The target is OLC1v1000770C1, a protein from the flowering plant Oldenlandia corymbosa, and the sequence used here may be only one domain of it.

Target sequence: MQLFVPVLANDHYYLYVFNMLDGRVEVLDNMDTAIKHNIPFVAKYGETYNFLVEPFARYANSQRAIVAYARLRKLKEPKIIDLPWSNSENKTDCAVYMMCHMKTYKAGVDGYNCGIPPIGRTTRQKDAHQNKLDKLRIKYLT

The binder is a nanobody of 113 residues, numbered sequentially along the chain rather than by an antibody scheme.

Starting binder sequence: QVQLQESGGGLVQAGGSLRLSCAASGNIVSRYGMGWYRQAPGKEREFVAAINTSGNTYYADSVKGRFTISRDNAKNTVYLQMNSLKPEDTAVYYCASLYNDYWGQGTQVTVSS

Folding the sequences together gives this model.
Amino acid sequence: MQLFVPVLANDHYYLYVFNMLDGRVEVLDNMDTAIKHNIPFVAKYGETYNFLVEPFARYANSQRAIVAYARLRKLKEPKIIDLPWSNSENKTDCAVYMMCHMKTYKAGVDGYNCGIPPIGRTTRQKDAHQNKLDKLRIKYLT
Amino acid sequence: QVQLQESGGGLVQAGGSLRLSCAASGNIVSRYGMGWYRQAPGKEREFVAAINTSGNTYYADSVKGRFTISRDNAKNTVYLQMNSLKPEDTAVYYCASLYNDYWGQGTQVTVSS
């Protein structure tokens, strides 16, 4: 079982994923600045994880999920998932990326692909990336 | 179209102090959290300090107790007070937004022994 927690902080949407079978926590963020620039997790994301993890650990304990409870109690920091389509060029579509991640992400499955191509370096690649985002924006409005 | 402009760099003797400023265009200091990075020649850029939108501060271990990050939201400006400077602090210092990858052009700090 995985639980999704969307977060809006400082005009930016991103996603926490709690894996309640394994006691793992992952962050999916289209804005790649933490990985790209080696920003410490707490400097970018603040204390949000520390606020979130306590109730999820209590929930795991209440469900007798012993492994998840023990791991969540010890886990100091989530793993940021290095997403092939993440970038620092698109600063306006974070909600679209986050909705795509929520609809498609499955923890523990190799080769996660949300359908958004990497932004790339060429005009053609950047257009393909943006065209996919535009289609998703329309899709999510309906 | 956010612009960041660092100032206050220069030459200082070891043990001295400098105060760096980062003036931002637009209303970004209060909205996005800000940080200072530095890059010495031939080295990778490294994290120095950050202040988030709630005013919480974070420091690299190498500067804790010597450097202080602060901000003035009314002036849309972030500061780095650098005390007890060492030759190892010699680098180009950059300010940046934490969430959305806006960077200044950098200001040189040189600490002589």
């Amino acid at each position: 079982m995985q639980l999704f927690v969307p977060v809006l902080a400082n005009d930016h949407y991103y996603l926490y994923v709690f894996n309640m079978l394994d006691g793992r926590v992952e962050v999916l963020d289209n804005m790649d600045t933490a990985i790209k620039h080696n920003i410490p997790f707490v400097a970018k994301y603040g204390e949000t994880y520390n606020f979130l993890v306590e109730p999820f650990a209590r929930y795991a304990n209440s469900q007798r999920a012993i492994v998840a409870y023990a791991r969540l109690r010890k886990l100091k920091e989530p793993k940021i998932i290095d997403l092939p389509w993440s970038n620092s060029e698109n600063k306006t579509d974070c909600a679209v990326y986050m909705m795509c991640h929520m609809k498609t992400y499955k923890a523990g499955v190799d080769g996660y692909n949300c359908g958004i191509p990497p932004i790339g370096r060429t005009t053609r690649q950047k257009d393909a990336h943006q065209n996919k985002l535009d289609k998703l924006r329309i899709k999510y409005l309906t | 179209q956010v612009q960041l402009q660092e100032s206050g760099g220069g030459l200082v003797q070891a043990g001295g102090s400098l105060r760096l400023s980062c003036a931002a265009s637009g209303n970004i200091v209060s909205r996005y959290g800000m940080g200072w990075y530095r890059q010495a020649p031939g080295k990778e850029r490294e994290f120095v300090a950050a202040i988030n939108t709630s005013g919480n501060t974070y420091y690299a271990d190498s500067v804790k107790g010597r450097f202080t990050i602060s901000r003035d939201n009314a002036k849309n400006t972030v500061y780095l007070q650098m005390n007890s400077l060492k030759p190892e602090d010699t680098a180009v210092y950059y300010c940046a937004s934490l969430y959305n990858d806006y960077w200044g052009q950098g200001t040189q700090v040189t600490v002589s022994s």

The site on the target combines the strand residues Ala9, His12 and Tyr14 with the neighboring loop residues Asn10 and Asp11, a stretch running from Met31 to Glu47, and Ser88 and Lys91. It offers greasy patches at Ile39, Pro40, Val42 and Ala43, beside charges of both signs. All structures and binding effects described here are computed predictions, not laboratory measurements.

The first mutant carries one replacement in CDR2, Tyr58 to Ile, and its predicted binding is weaker than that of the parent sequence, which is retained. Tyr58 packs on the target's Val42 and Ala43, and Ile58 is modelled against the same two residues. The listed contacts therefore do not separate the two; the loss of the aromatic ring and its hydroxyl may matter.

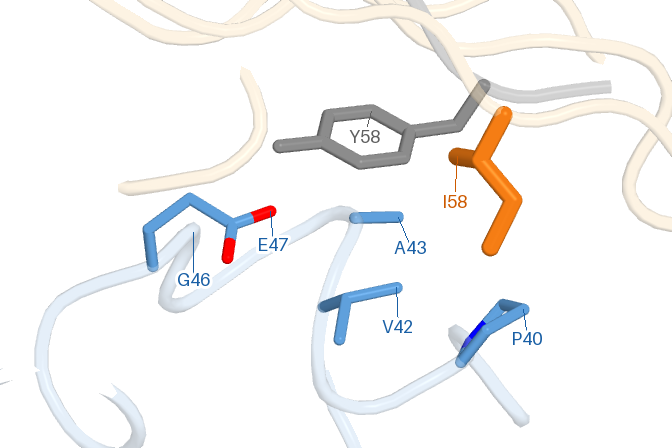
Tyr58 to Ile, with the old side chain in gray, the new one in orange and target residues including Val42 and Ala43 in blue. Throughout, dashed lines are the polar contacts of just the one model drawn; the text follows the consensus of the predictions, so the two can differ.

The next mutant combines Ala50 to Ile with Tyr58 to Trp, both in CDR2. It ranks worse than the parent sequence and is dropped. Ala50 only grazes the target's Ala43, while Tyr58 packs on Val42 and Ala43; neither new side chain is placed with confidence. Both replacements add bulk, which this part of the interface may not accommodate, but the pair cannot be split.

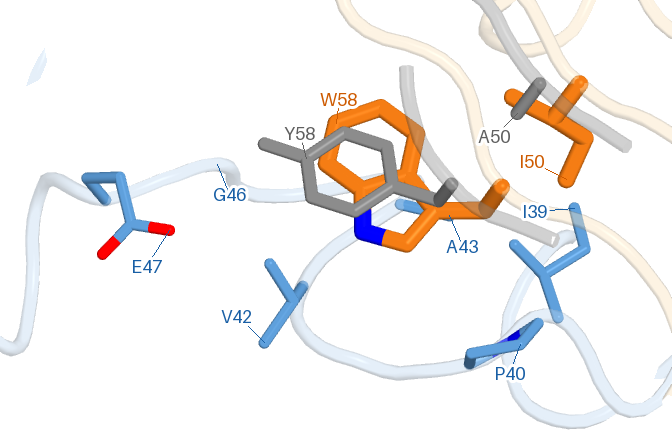
Ala50 to Ile and Tyr58 to Trp, shown near the target's Val42, Ala43 and Glu47.

In CDR3, Asp101 to Ser is tried alone, and predicted affinity is far lower; the parent sequence stands. Asp101 packs on the target's Thr33 and Ser88, hydrogen-bonds to His37 and Ser88, and forms a salt bridge with Lys36. Ser101 has no dependable modelled position. Serine is polar but uncharged, so the loss of the negative charge is a likely reason.

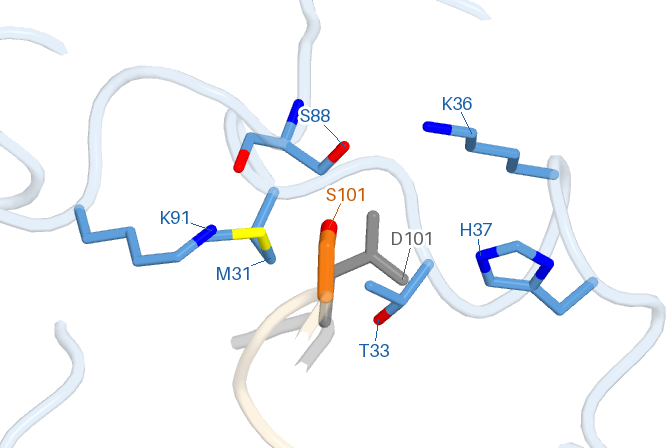
Asp101 to Ser, laid onto the earlier design's pose, near the target's Thr33, Lys36, His37 and Ser88.

Another CDR3 mutant pairs Leu98 to Gln with Asp101 to Tyr. Its predicted binding is weaker, and neither replacement is kept. The backbone of Leu98 hydrogen-bonds to the target's Thr33, and Asp101 holds the polar and charged contacts just described. The model is unsure of both new residues. Losing the acid at 101 may contribute, though the pair leaves the shares unknown.

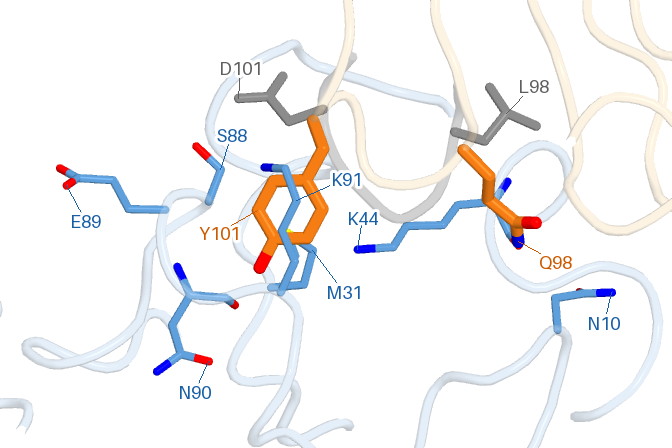
Leu98 to Gln and Asp101 to Tyr, laid onto the earlier design's pose, near the target's Met31, Lys44, Ser88 and Lys91.

With Asn56 to Ser in CDR2 and Asn100 to Ala in CDR3, the mutant ranks about level with the parent sequence, which is not replaced. Residue 56 has no steady contact with the target in either form. The backbone of Asn100 hydrogen-bonds to the target's Lys91, whereas Ala100 packs on Lys91, and Trp103 gains a hydrogen bond to His37. These modest exchanges may simply offset one another.

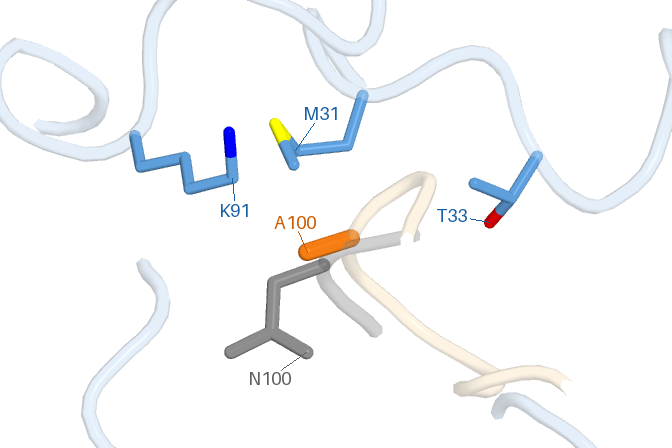
Asn100 to Ala, near the target's Met31, Thr33 and Lys91.

Asp101 to Phe, a single replacement, ranks far worse, so the parent sequence is unchanged. The aspartate's salt bridge with the target's Lys36 and its hydrogen bonds to His37 and Ser88 have no counterpart in phenylalanine, whose position is not predicted with confidence. A large, uncharged ring is probably a poor substitute for a small acid beside a lysine.

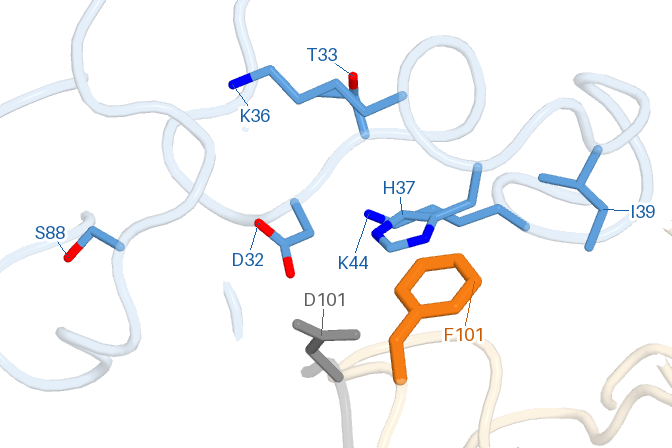
Asp101 to Phe, near the target's Lys36, His37, Lys44 and Ser88.

The mutant with Arg31 to Lys in CDR1 and Asp101 to Tyr in CDR3 also has far lower predicted affinity and is set aside. Arg31 forms a salt bridge with the target's Asp11, and Asp101 forms one with Lys36; neither replacement settles into a reliable pose. Lysine keeps the positive charge at 31 but tyrosine removes the negative one at 101, which may weigh more, although the pair does not prove it.

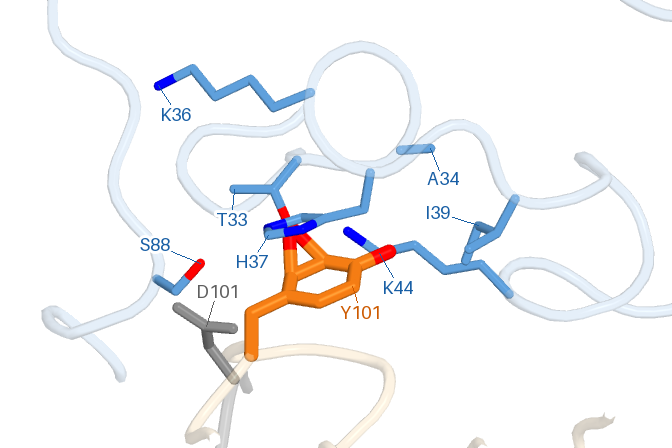
Asp101 to Tyr, near the target's Lys36, His37, Lys44 and Ser88.

Tyr58 to Glu and Tyr99 to Ile, made together, leave predicted binding far weaker, and the parent sequence persists. Tyr58 packs on the target's Val42 and Ala43. Tyr99 packs on Asn10, His12 and Lys44, and hydrogen-bonds to Asn10 and to the backbone of Lys44. Neither new side chain has a confident placement. Two aromatic rings disappear at once, a plausible cause that cannot be assigned to either position.

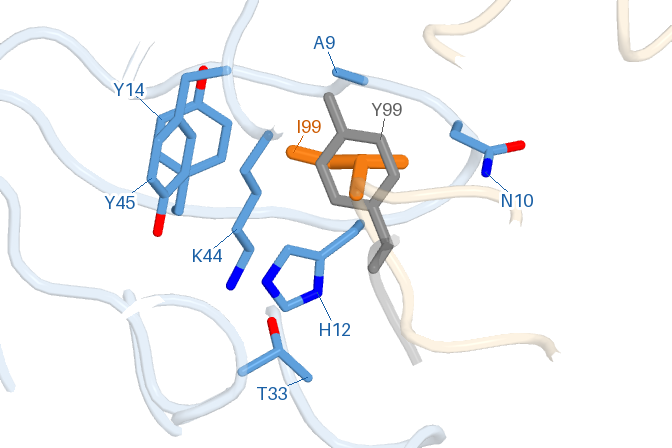
Tyr99 to Ile, near the target's Asn10, His12, Tyr14 and Lys44.

Leu98 to Val is a single, conservative replacement in CDR3. This mutant ranks better and becomes the new parent sequence. The backbone hydrogen bond to the target's Thr33 remains, and Val98 also packs on Ile39 and Lys44. Elsewhere, Tyr32 gains packing and a hydrogen bond at Asp11, while Thr53 and Tyr99 lose hydrogen bonds to Asn10. The smaller, branched side chain seems to suit the pocket better.

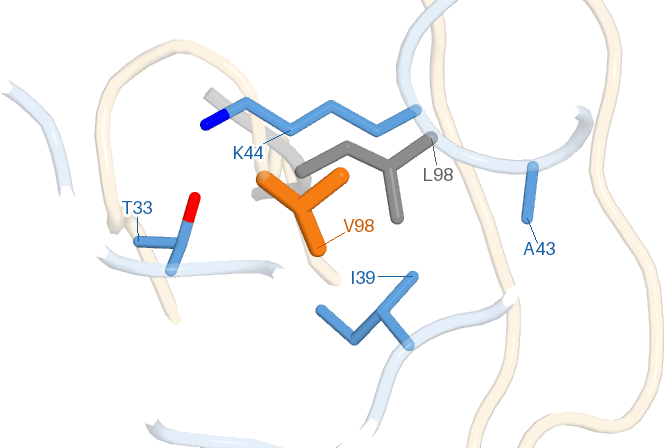
Leu98 to Val, near the target's Thr33, Ile39, Ala43 and Lys44.

On that background, Gly33 to Asn in CDR1 is combined with Tyr99 to Phe in CDR3. Predicted binding is stronger again, and both replacements are carried forward. Residue 33 keeps its backbone hydrogen bond to the target's Asn10, and the new Asn33 side chain adds one to the backbone of Lys44. Phe99 gives up the tyrosine's own hydrogen bond to that backbone but keeps all its packing, from Ala9 to Tyr45. Asparagine may thus take over the polar role, leaving the ring to pack; the two effects are not isolated.

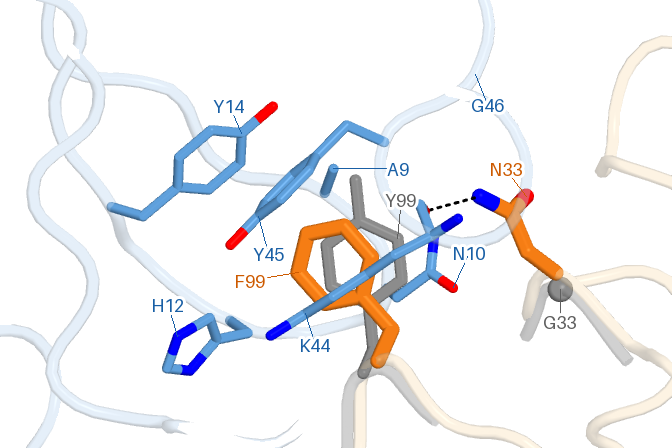
Gly33 to Asn and Tyr99 to Phe, near the target's Asn10, His12, Tyr14 and Lys44.

Ala50 to Leu and Asn52 to Gln, both in CDR2, give a mutant that ranks worse than this parent sequence and is not adopted. Leu50 still packs on the target's Ala43, but Gln52 loses the hydrogen bond that Asn52 makes to Glu47, and Asn33 loses its bond to the Lys44 backbone. The longer side chains may disturb these polar contacts.

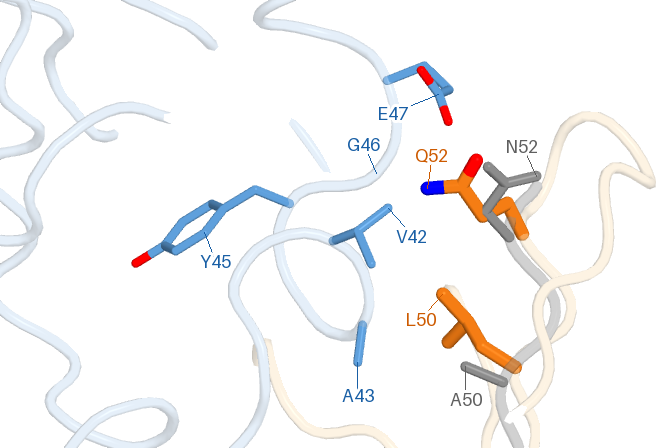
Ala50 to Leu and Asn52 to Gln, near the target's Ala43, Tyr45, Gly46 and Glu47.

Phe99 to Ser and Asp101 to Tyr, together in CDR3, lower the predicted affinity; the parent sequence remains in place. Ser99 hydrogen-bonds to the Lys44 backbone but packs only on the target's Asn10, where Phe99 covers six residues. Tyr101 packs broadly and hydrogen-bonds to Lys44, yet lacks Asp101's salt bridge with Lys91. The lost ring and the lost charge are both credible causes.

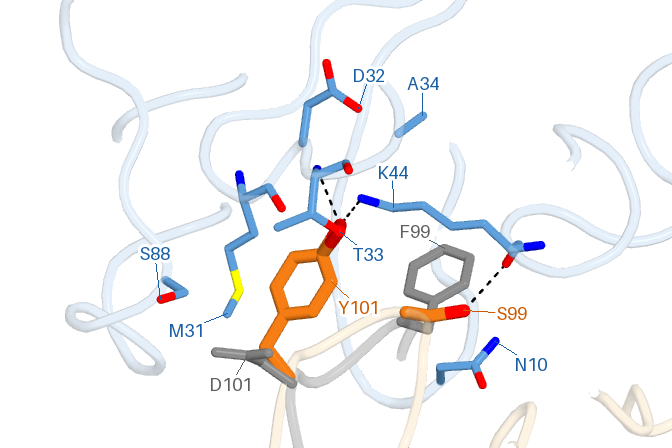
Phe99 to Ser and Asp101 to Tyr, near the target's Asn10, Met31, Lys44 and Ser88.

Asn33 to Gln with Val98 to Trp ranks far worse, and the parent sequence holds. On paper, little is lost: Gln33 retains the backbone bond to the target's Asn10 and shifts its side-chain bond from the Lys44 backbone to that of Ala43, while Trp98 keeps its predecessor's contacts and adds Ala43. The contacts do not account for the size of the drop, though added bulk at both positions may strain the fit.

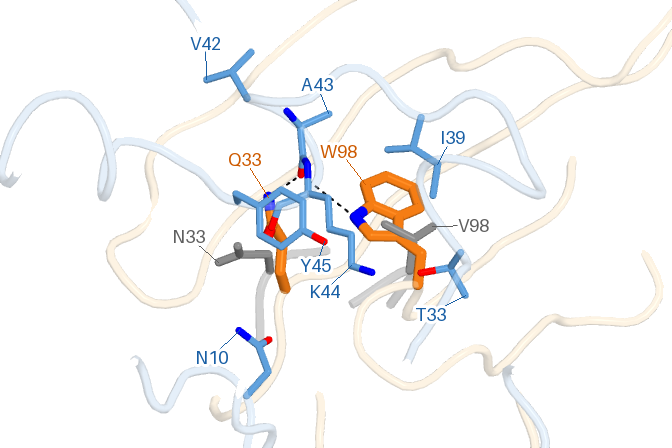
Asn33 to Gln and Val98 to Trp, near the target's Asn10, Ile39, Ala43 and Lys44.

Tyr32 to Phe in CDR1 and Asn52 to His in CDR2 form a mutant with higher predicted affinity, and it supplies the next parent sequence. Phe32 keeps its packing on the target's Asn10 and Asp11 without the tyrosine's hydrogen bond to Asp11. His52 exchanges a hydrogen bond to Glu47 for one to the Ala43 backbone, and Asp101 gains contacts with Met31 and Lys91. The ring at 32 appears to matter more than its hydroxyl, but His52 may equally bring the gain.

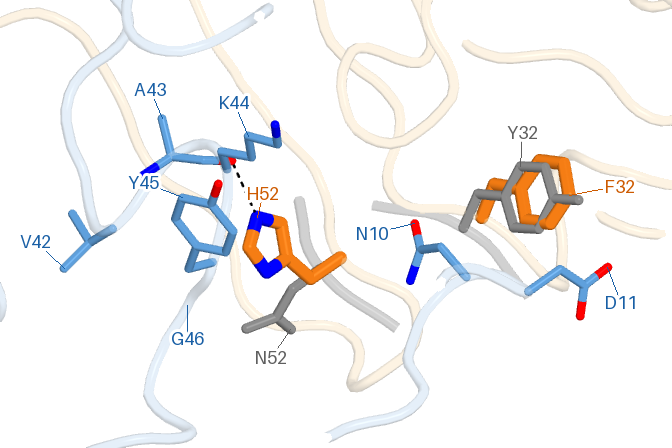
Tyr32 to Phe and Asn52 to His, near the target's Asn10, Asp11, Ala43 and Lys44.

Phe32 to Leu is then paired with Tyr58 to Ile, and the result ranks worse, so neither is accepted. Leu32 still packs on the target's Asn10 and Asp11, and Ile58 still packs on Val42, but Tyr58's hydrogen bond to Glu47 is gone. Asp101 also loses its contact with Met31 and its backbone bond to Lys91. Aliphatic side chains probably replace these aromatic ones imperfectly.

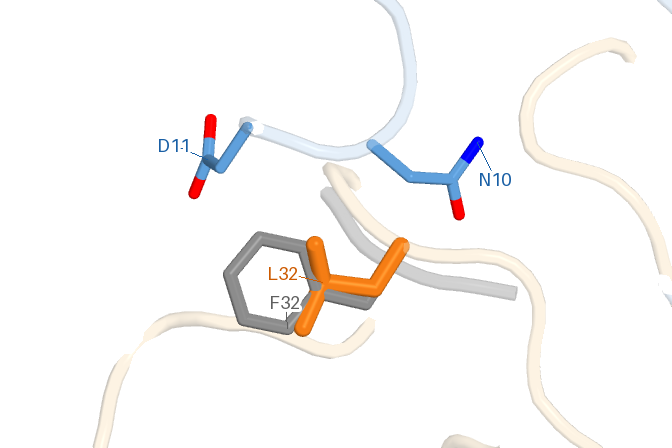
Phe32 to Leu, near the target's Asn10 and Asp11.

Asn33 to Gly and Phe99 to Tyr return two positions to earlier residues, and predicted binding is far weaker; the parent sequence is kept. Gly33 has no steady contact, so the bonds to the target's Asn10 and to the Lys44 backbone vanish. Tyr99 packs on Asn10, His12 and Lys44 only, a smaller set than Phe99 covers. Losing the asparagine side chain is a likely factor, though not a separable one.

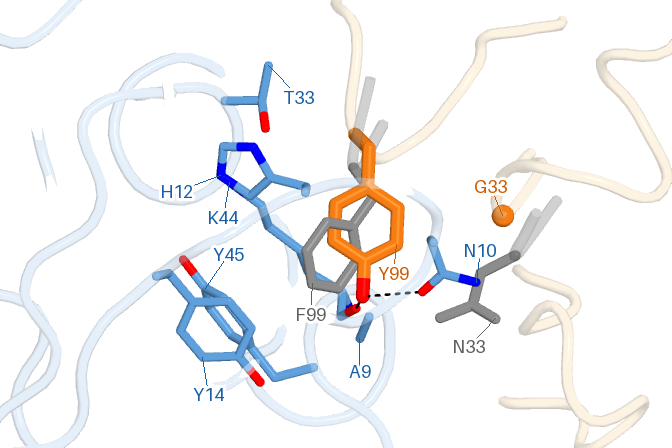
Asn33 to Gly and Phe99 to Tyr, near the target's Asn10, His12, Tyr14 and Lys44.

Phe32 to Arg, made alone, ranks worse than the parent sequence and is rejected. Arg32 packs on the target's Asn10 and forms a salt bridge with Asp11, where Phe32 packs on both. Arg31 already pairs with Asp11, so a second positive charge may add too little to repay the lost ring.

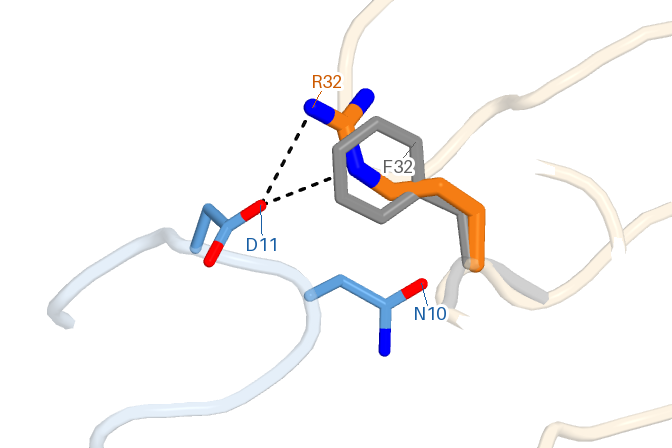
Phe32 to Arg, near the target's Asn10 and Asp11.

The best design overall is therefore the parent sequence that joins Phe32, Asn33, His52, Val98 and Phe99. Its predicted binding is far stronger than that of the starting nanobody, and its modelled interface is confident.

Final binder sequence: QVQLQESGGGLVQAGGSLRLSCAASGNIVSRFNMGWYRQAPGKEREFVAAIHTSGNTYYADSVKGRFTISRDNAKNTVYLQMNSLKPEDTAVYYCASVFNDYWGQGTQVTVSS

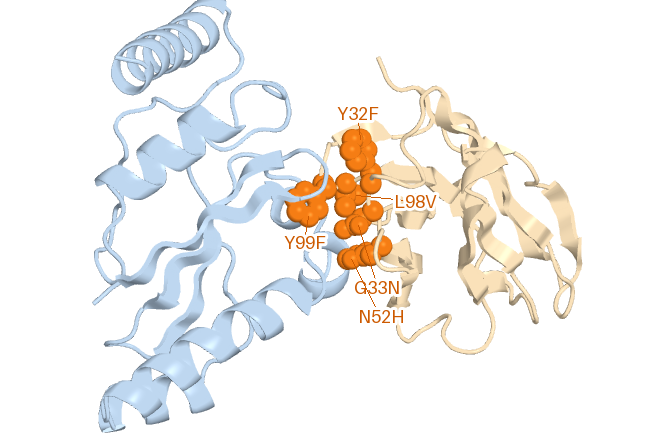
The whole final complex, with the target in pale blue, the binder in pale orange and the side chains that differ from the start as orange spheres.

Taken together, the predictions favor a binder that sets a few aromatic rings among well-placed polar groups. Position 101 calls for a small acid, near the target's Lys36 and Lys91: serine and phenylalanine each fare far worse alone, and tyrosine fails in every pairing. Position 98 prefers valine to leucine, while glutamine and tryptophan appear only in losing pairs. Position 99 seems to need an aromatic ring over Asn10, His12 and Lys44, with phenylalanine favored alongside Asn33. That asparagine can reach the Lys44 backbone, and neither glycine nor glutamine does as well in the pairs tried.

At position 32, phenylalanine is preferred to arginine, and probably to leucine, beside Asn10 and Asp11. Tyrosine suits position 58, near Val42 and Glu47; isoleucine is worse there even alone. Histidine at 52 arrives in a winning pair, so its own value is uncertain. Arg31 offers a charge partner for Asp11, but its replacement is never isolated. Best avoided are the loss of the acid at 101 and, more tentatively, larger side chains at position 50, where both attempts come with a second change.